The surface this binder covers runs from hydrophobic side chains on short strands, across a loop, and along a helix rich in arginine and histidine. It belongs to a flagellar protein from Terribacillus, and may represent just one domain.

The target sequence is: MLELANCVRCGSVFARDYRDICPNCHREEERSFQMVHQYLRKRENRQATIQQITEVTTVPESLIIKFVREKRLQPSQFPMLSYSCRNCSNQITEGEICTDCKDQMRKDLDIARELDDKRVAAGVKEQRVYYNADRSAK

Our starting design is a helical minibinder of 68 residues: SRDERRLRRLRREMARKERRLRRMQREMWESLDDDDEEEDRRFYRLMGEIDDLWAEHSDLYIAVALAQ

Computed backbone of the complex, before any changes:
């Protein structure tokens, strides 16, 4: 079901389905996509980095990154289209954060859960041990 | 209504062209050939056709919504 929404780029009202930008702004992005794609399709440019593409085409890096995230530019065909993880300096070709950061976040959550469980357990033991508390301070 | 039929027709046509676009893109990814300028032009033309239909659909949808 469509709904009326305001374009996040220009503010125009449009009938939104799944995009956040209106047809006119999207058409501007498609022109930029065409420039980048034409550049990369040439064999001599196949190894270009996102920074090199920006320098030649003047298309902002953020927009090229968007095309990579959307799978419109495939790393299997354009192997140097990596960009920085949002959380660290690791280079990725999909998503917003690298697997190392995802794994570290999972470990941090597990550690926080373990500390929480130990506080609850220690609280229970402290309640039960108040009569015997402070043995280390003896 | 006539506008509702037009809106449905536009959506169906957009869906057809989007499927064709995805097929073309997949075929281009599977090919190691580059510099096929005519194939690239056809691909970009289809992209433009979809955007034109989307803009027409959006304008008509808004007009219908404002007319109540």
């Amino acid at each position: 079901m469509l709904e009326l929404a305001n374009c996040v780029r220009c503010g125009s009202v449009f009938a939104r389905d799944y995009r956040d930008i209106c047809p006119n702004c999207h058409r501007e992005e498609e022109r930029s996509f065409q420039m980048v794609h034409q550049y990369l399709r040439k064999r001599e440019n196949r190894q270009a980095t996102i920074q090199q593409i920006t320098e030649v085409t003047t298309v902002p890096e953020s927009l090229i990154i968007k095309f990579v995230r959307e799978k419109r530019l495939q790393p299997s065909q354009f192997p140097m289209l990596s960009y920085s993880c949002r959380n660290c300096s690791n280079q990725i070709t999909e998503g917003e954060i690298c697997t190392d950061c995802k794994d570290q976040m999972r470990k941090d959550l597990d550690i926080a859960r373990e500390l929480d469980d130990k506080r609850v357990a220690a609280g229970v033991k402290e309640q039960r041990v108040y009569y015997n508390a402070d043995r280390s301070a003896k | 209504s006539r506008d509702e039929r037009r809106l449905r027709r536009l959506r169906r046509e957009m869906a057809r062209k989007e499927r064709r676009l995805r097929r073309m893109q997949r075929e281009m990814w599977e090919s190691l050939d580059d510099d096929d300028e005519e194939e690239d032009r056809r691909f970009y033309r289809l992209m433009g056709e979809i955007d034109d239909l989307w803009a027409e659909h959006s304008d008509l949808y808004i007009a219908v919504a404002l007319a109540q």

Every structure and every effect on binding here is computed, and none has been checked by experiment. Each mutant makes one swap in the template, the best binder so far.

We begin with Asp40Asn, in the binder's second helix, where the aspartate forms a salt bridge with the target's Arg41. Predicted binding is far weaker, and the model cannot place the binder reliably. Asparagine is about the same size but neutral, so the lost charge is the likely cause.

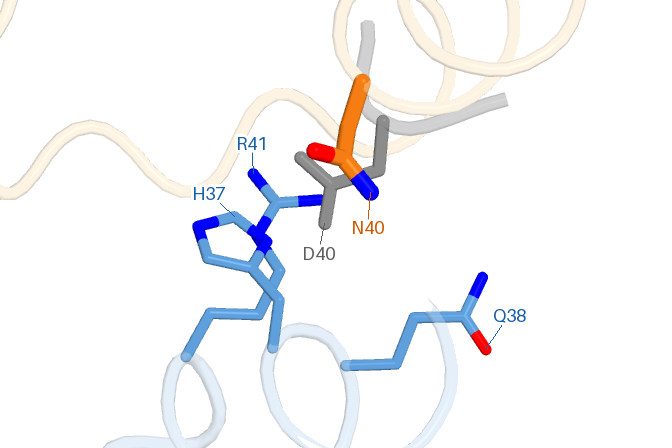
Asp40Asn, with the old side chain gray, the new one orange, and the target's His37, Gln38 and Arg41 blue. Throughout, dashed lines are the polar contacts of just the one model drawn; some don't hold up in repeat predictions, and the text doesn't count them.

Further along that helix, Asp52Glu lengthens a side chain that pairs with the target's Arg27. This mutant underperforms in silico. Glutamate only grazes the arginine, while the binder's Asp51 loses its backbone hydrogen bond there and Ala55 leaves the target's Pro23. The extra methylene seems to spoil the fit.

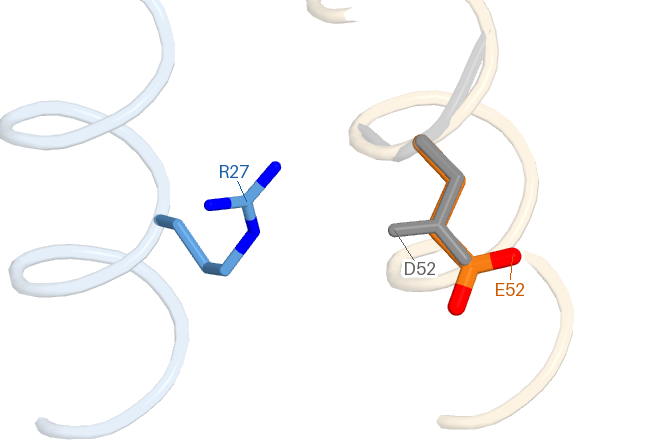
Asp52Glu beside the target's Arg27.

Next door is Asp51Tyr. The aspartate hydrogen-bonds to the target's His26, makes that backbone bond with Arg27, and lies near the like-charged Glu30. The swap comes out far behind in the prediction, with no dependable binding arrangement. Perhaps there is no room for a ring.

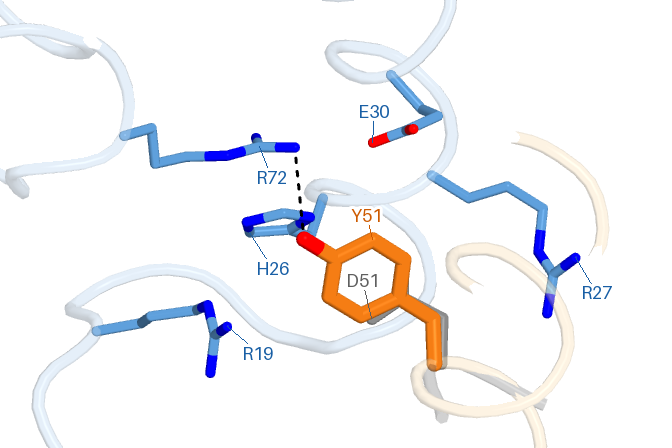
Asp51Tyr among the target's Arg19, His26, Arg27, Glu30 and Arg72.

Asp52Asn returns to the salt bridge with the target's Arg27 and removes the binder's charge. Predicted binding is essentially unchanged. Asparagine hydrogen-bonds to the arginine instead, suggesting that length matters more than charge at this position.

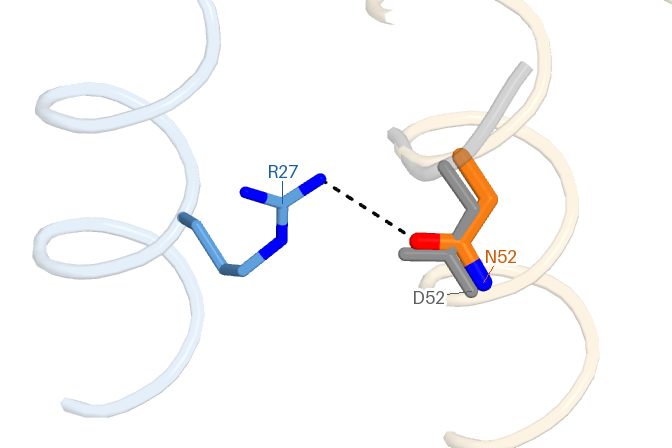
Asp52Asn with the target's Arg27.

Asp51Ser shrinks the residue facing the target's His26, Arg27 and Glu30. It outperforms the starting design in silico and becomes the template. Serine only brushes those residues, so the gain probably comes from relieving repulsion with Glu30 without adding tyrosine's bulk.

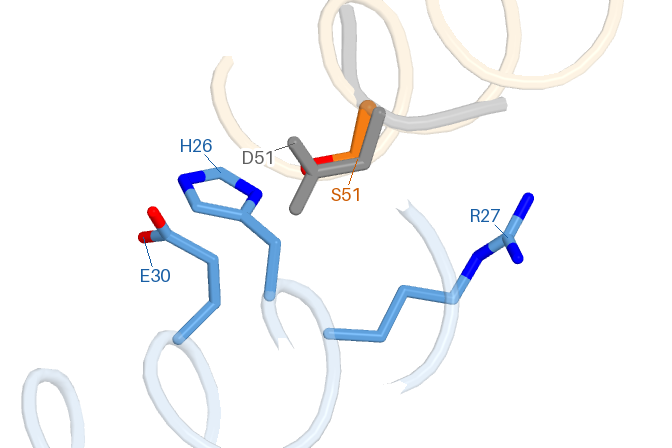
Asp51Ser facing the target's His26, Arg27 and Glu30.

In the binder's first helix, Arg11Met replaces a residue with no lasting hold on the target. The prediction is a tie, and ties leave the template as it is. Methionine finds no regular partner either.

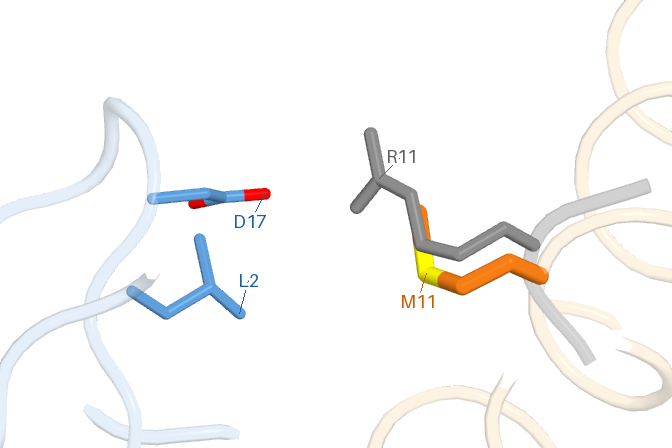
Arg11Met with the target's Leu2 and Asp17.

Leu32Val shortens a binder loop residue that rests against the target's Arg41, Arg46, Gln77 and Phe78, with a backbone hydrogen bond to Arg46. The mutant holds level in silico. Valine merely skims the target's Arg43, but the binder's Glu18 and His57 pick up the target's Arg19 and Leu2, respectively, which may compensate.

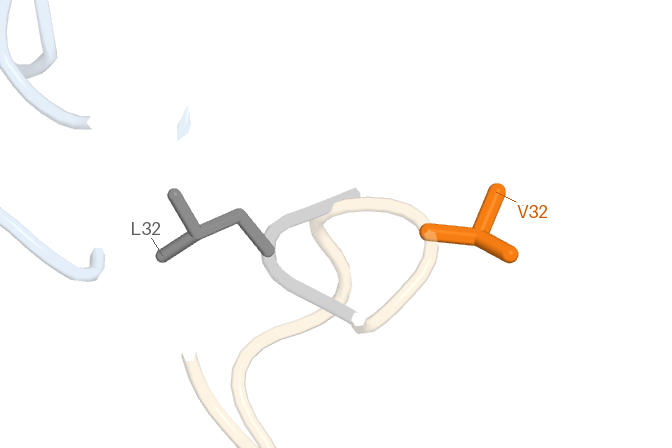
Leu32Val, with the old binder laid onto the new pose and no target residue near enough to draw.

Gln25Leu changes a first-helix residue in faint contact with the target's Lys71 and Arg72. Predicted binding is stronger, and we carry this swap forward. Leucine settles against the target's Phe33 and Arg72, and the binder's Trp29 gains contact with the target's His37, Leu40 and Arg41. A nonpolar side chain here apparently helps seat the tryptophan one turn away.

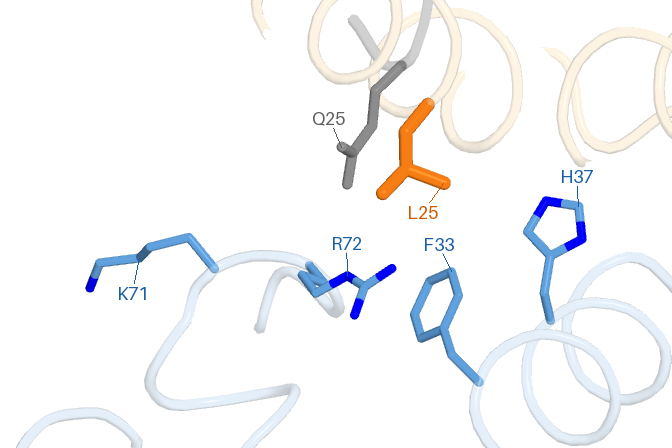
Gln25Leu near the target's Phe33, His37, Lys71 and Arg72.

Asp40Pro revisits the aspartate paired with the target's Arg41. It underperforms by a wide margin in silico, and no trustworthy complex emerges. As with asparagine, the charge is gone, and proline may also distort the helix.

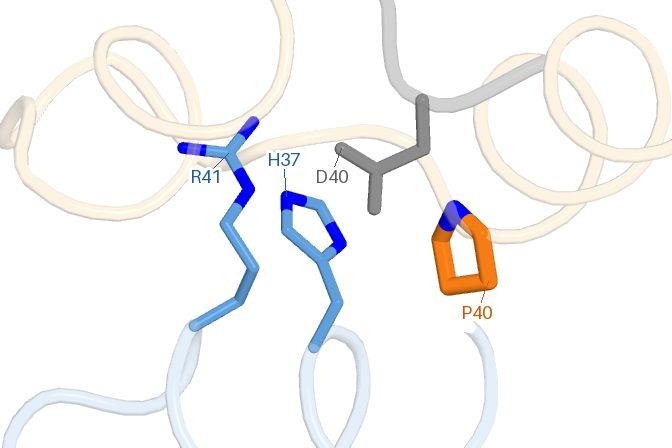
Asp40Pro laid onto the earlier design's pose, with the target's His37 and Arg41.

With Trp54Tyr, we alter a second-helix ring nestled among the target's Phe14, Arg19, Cys22, Pro23 and His26. The mutant comes out ahead in the prediction and takes over as the template. Tyrosine keeps those neighbors and adds a hydrogen bond to the backbone of the target's Ile21, a plausible source of the gain. Nearby, the binder's Ser51 gains a backbone hydrogen bond with the target's Arg27, and Ser58 meets the target's Pro23.

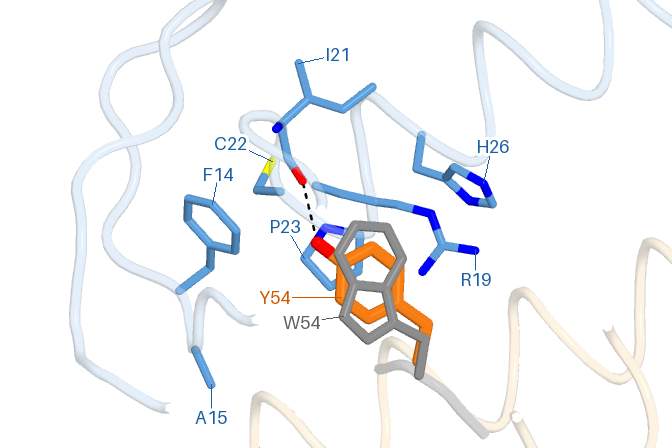
Trp54Tyr among the target's Phe14, Arg19, Ile21, Cys22, Pro23 and His26.

Glu39Lys reverses the charge of another second-helix partner of the target's Arg41. Predicted binding hardly moves. Lysine makes no persistent contact, so this salt bridge looks dispensable, unlike the one from the binder's Asp40.

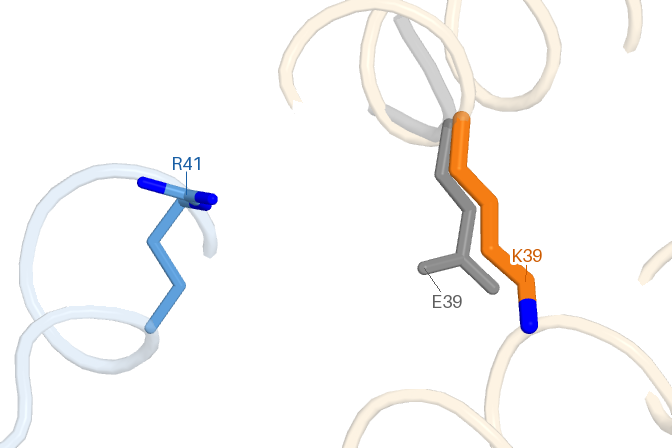
Glu39Lys with the target's Arg41.

Midway along the same helix, Ile50Tyr enlarges a residue that just reaches the target's Arg19. Mutant and template perform alike in silico. Tyrosine hydrogen-bonds to that arginine and leans on the target's His26, and other contacts form farther away. However, the binder's Tyr54 slips off the target's Phe14, possibly canceling the benefit.

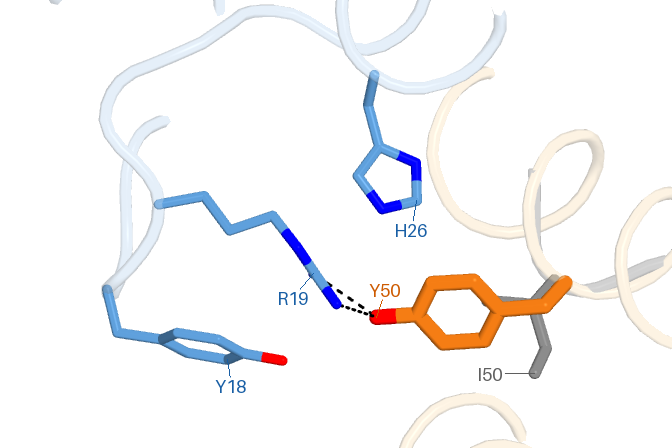
Ile50Tyr beside the target's Tyr18, Arg19 and His26.

Ala55Glu puts an acid where alanine lightly touches the target's Pro23 and Arg27. It comes out even in the prediction. Glutamate lies against the proline and forms a salt bridge with the arginine, but the binder's Tyr54 again loses the target's Phe14, perhaps a similar trade.

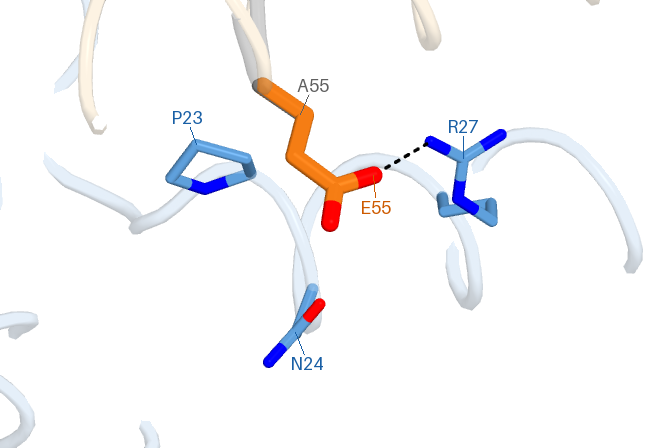
Ala55Glu near the target's Pro23, Asn24 and Arg27.

Tyr44Leu replaces a second-helix ring that spans the target's Gln34, His37 and Gln38 and hydrogen-bonds to the histidine. Predicted binding is weaker. Leucine keeps only Gln34, presumably because it lacks the ring's reach and its hydroxyl.

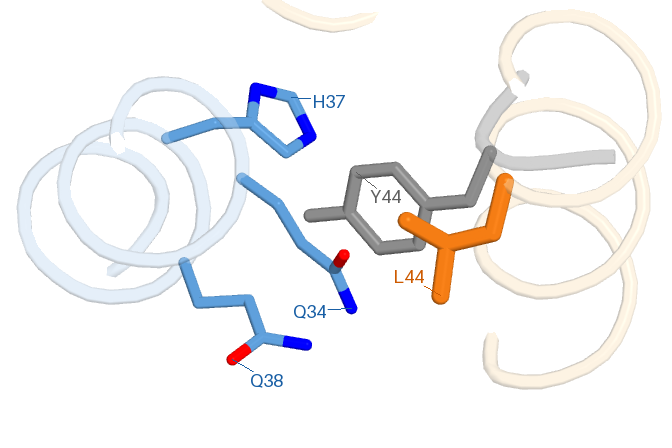
Tyr44Leu against the target's Gln34, His37 and Gln38.

Near the binder's C-terminus, Ala65Ser adds a hydroxyl at the fringe of the target's Leu4. The prediction shows no real difference. Serine sits more fully against the leucine and the binder's Arg11 pairs with the target's Asp17, but these peripheral contacts seem to count for little.

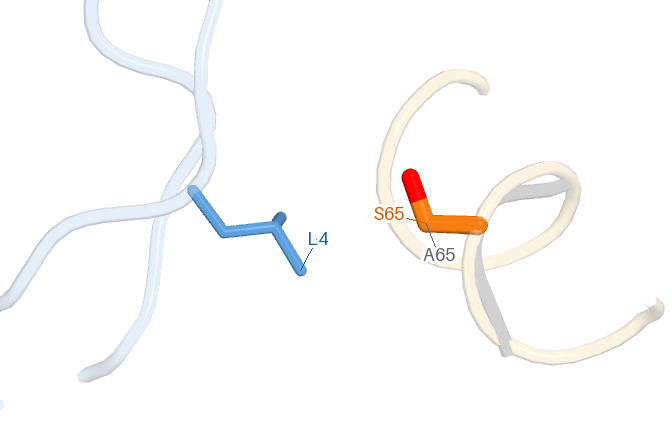
Ala65Ser beside the target's Leu4.

Back in the binder's loop, Leu32Met changes a leucine that by now only grazes the target's Arg46 and Gln77. The mutant matches the template in silico. Like valine, methionine just brushes the target's Arg43, which suggests a tolerant position.

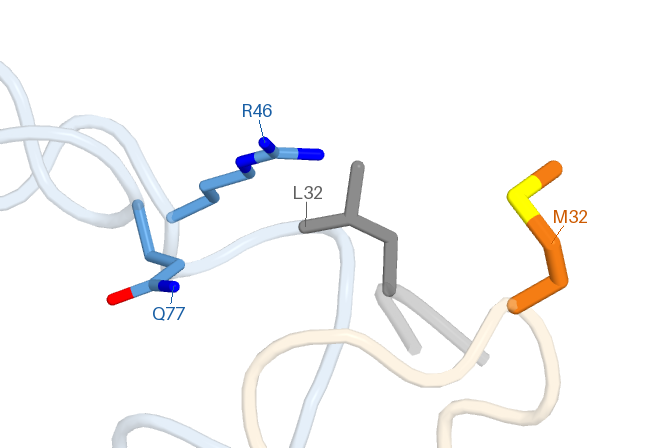
Leu32Met with the target's Arg46 and Gln77.

Leu25Glu introduces a charge where leucine rests on the target's Phe33 and Arg72. It comes out behind in the prediction. Glutamate keeps both neighbors and even forms a salt bridge with Arg72. But the binder's Trp29 loses the target's Arg41 and Gln77, and the binder's Glu39 loses its salt bridge. As with the original glutamine, a polar residue seems to support this patch less well.

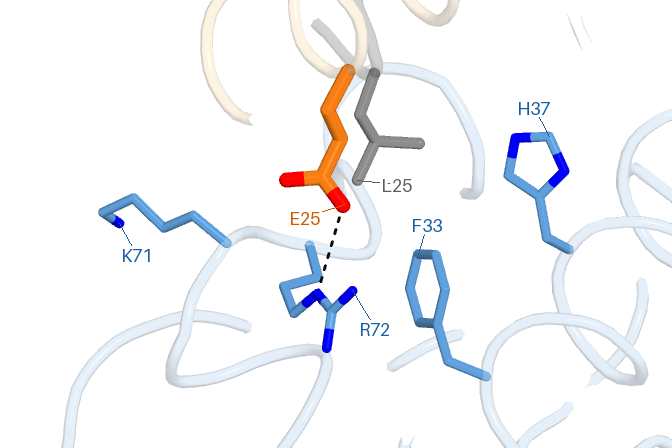
Leu25Glu near the target's Phe33, His37, Lys71 and Arg72.

Ser58Asp alters a second-helix serine that hydrogen-bonds to the backbone of the target's Ala15 and touches Pro23. Predicted binding stays about the same. Aspartate preserves both contacts and reaches the target's Phe14, while the binder's Tyr54 loses that ring and Ile62 loses the target's Val13. Gains and losses may simply balance.

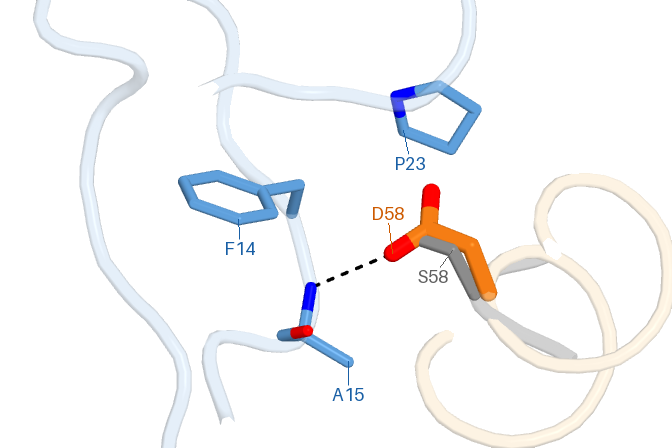
Ser58Asp with the target's Phe14, Ala15 and Pro23.

Tyr54Val trades the ring lying among the target's Phe14, Arg19, Cys22, Pro23 and His26, and bonded to Ile21, for a short branched side chain. Predicted binding is much weaker. Valine retains only Pro23, and the binder's Trp29 and Ser51 lose their links to the target's Gln77 and Arg27. Valine is probably too small for a space that either aromatic residue fills.

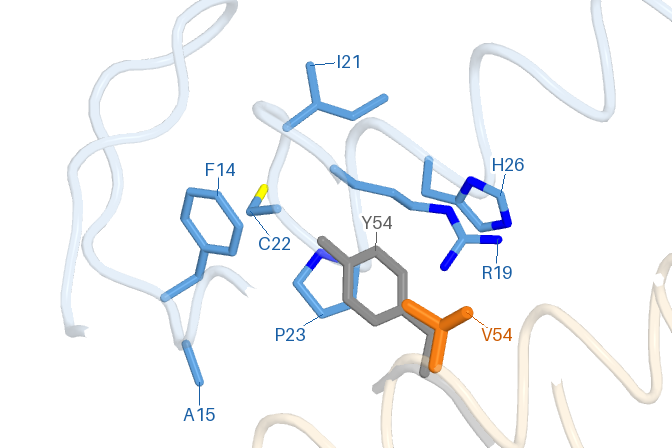
Tyr54Val among the target's Phe14, Arg19, Ile21, Cys22, Pro23 and His26.

The best design therefore carries Asp51Ser, Gln25Leu and Trp54Tyr. It comes out far ahead of the start in the prediction, with a confidently modeled interface.

Its sequence is: SRDERRLRRLRREMARKERRLRRMLREMWESLDDDDEEEDRRFYRLMGEISDLYAEHSDLYIAVALAQ

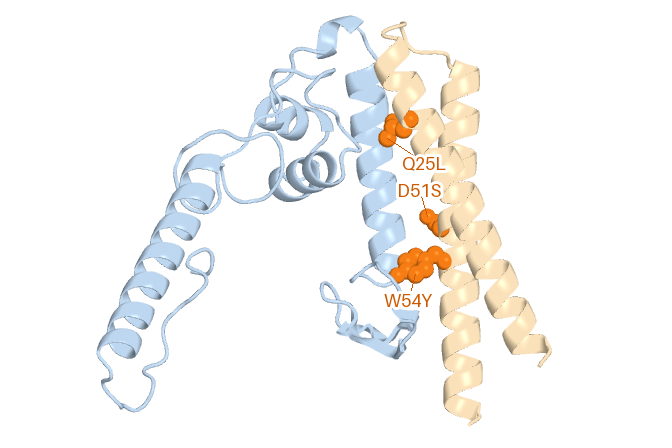
The final complex, with the target pale blue, the binder pale orange, and the swapped side chains Leu25, Ser51 and Tyr54 as orange spheres.

So what does this target want from a binder? The predictions favor an aromatic residue at binder position 54, preferably tyrosine, which can bond to the backbone of the target's loop. They favor leucine at 25, beside the binder's Trp29, and tyrosine at 44 against the target's His37. They also favor aspartate at 40 for the target's Arg41, a small neutral residue at 51 near the target's Glu30, and a short aspartate or asparagine at 52 for the target's Arg27.

The same predictions argue against removing the charge at 40, adding bulk at 51, lengthening 52, making 25 polar, or giving up the ring at 44 or 54. Binder positions 11, 32, 39, 50, 55, 58 and 65 tolerate the swaps tried. An added salt bridge alone is no promise of stronger predicted binding, so judge each new contact together with what its neighbors lose.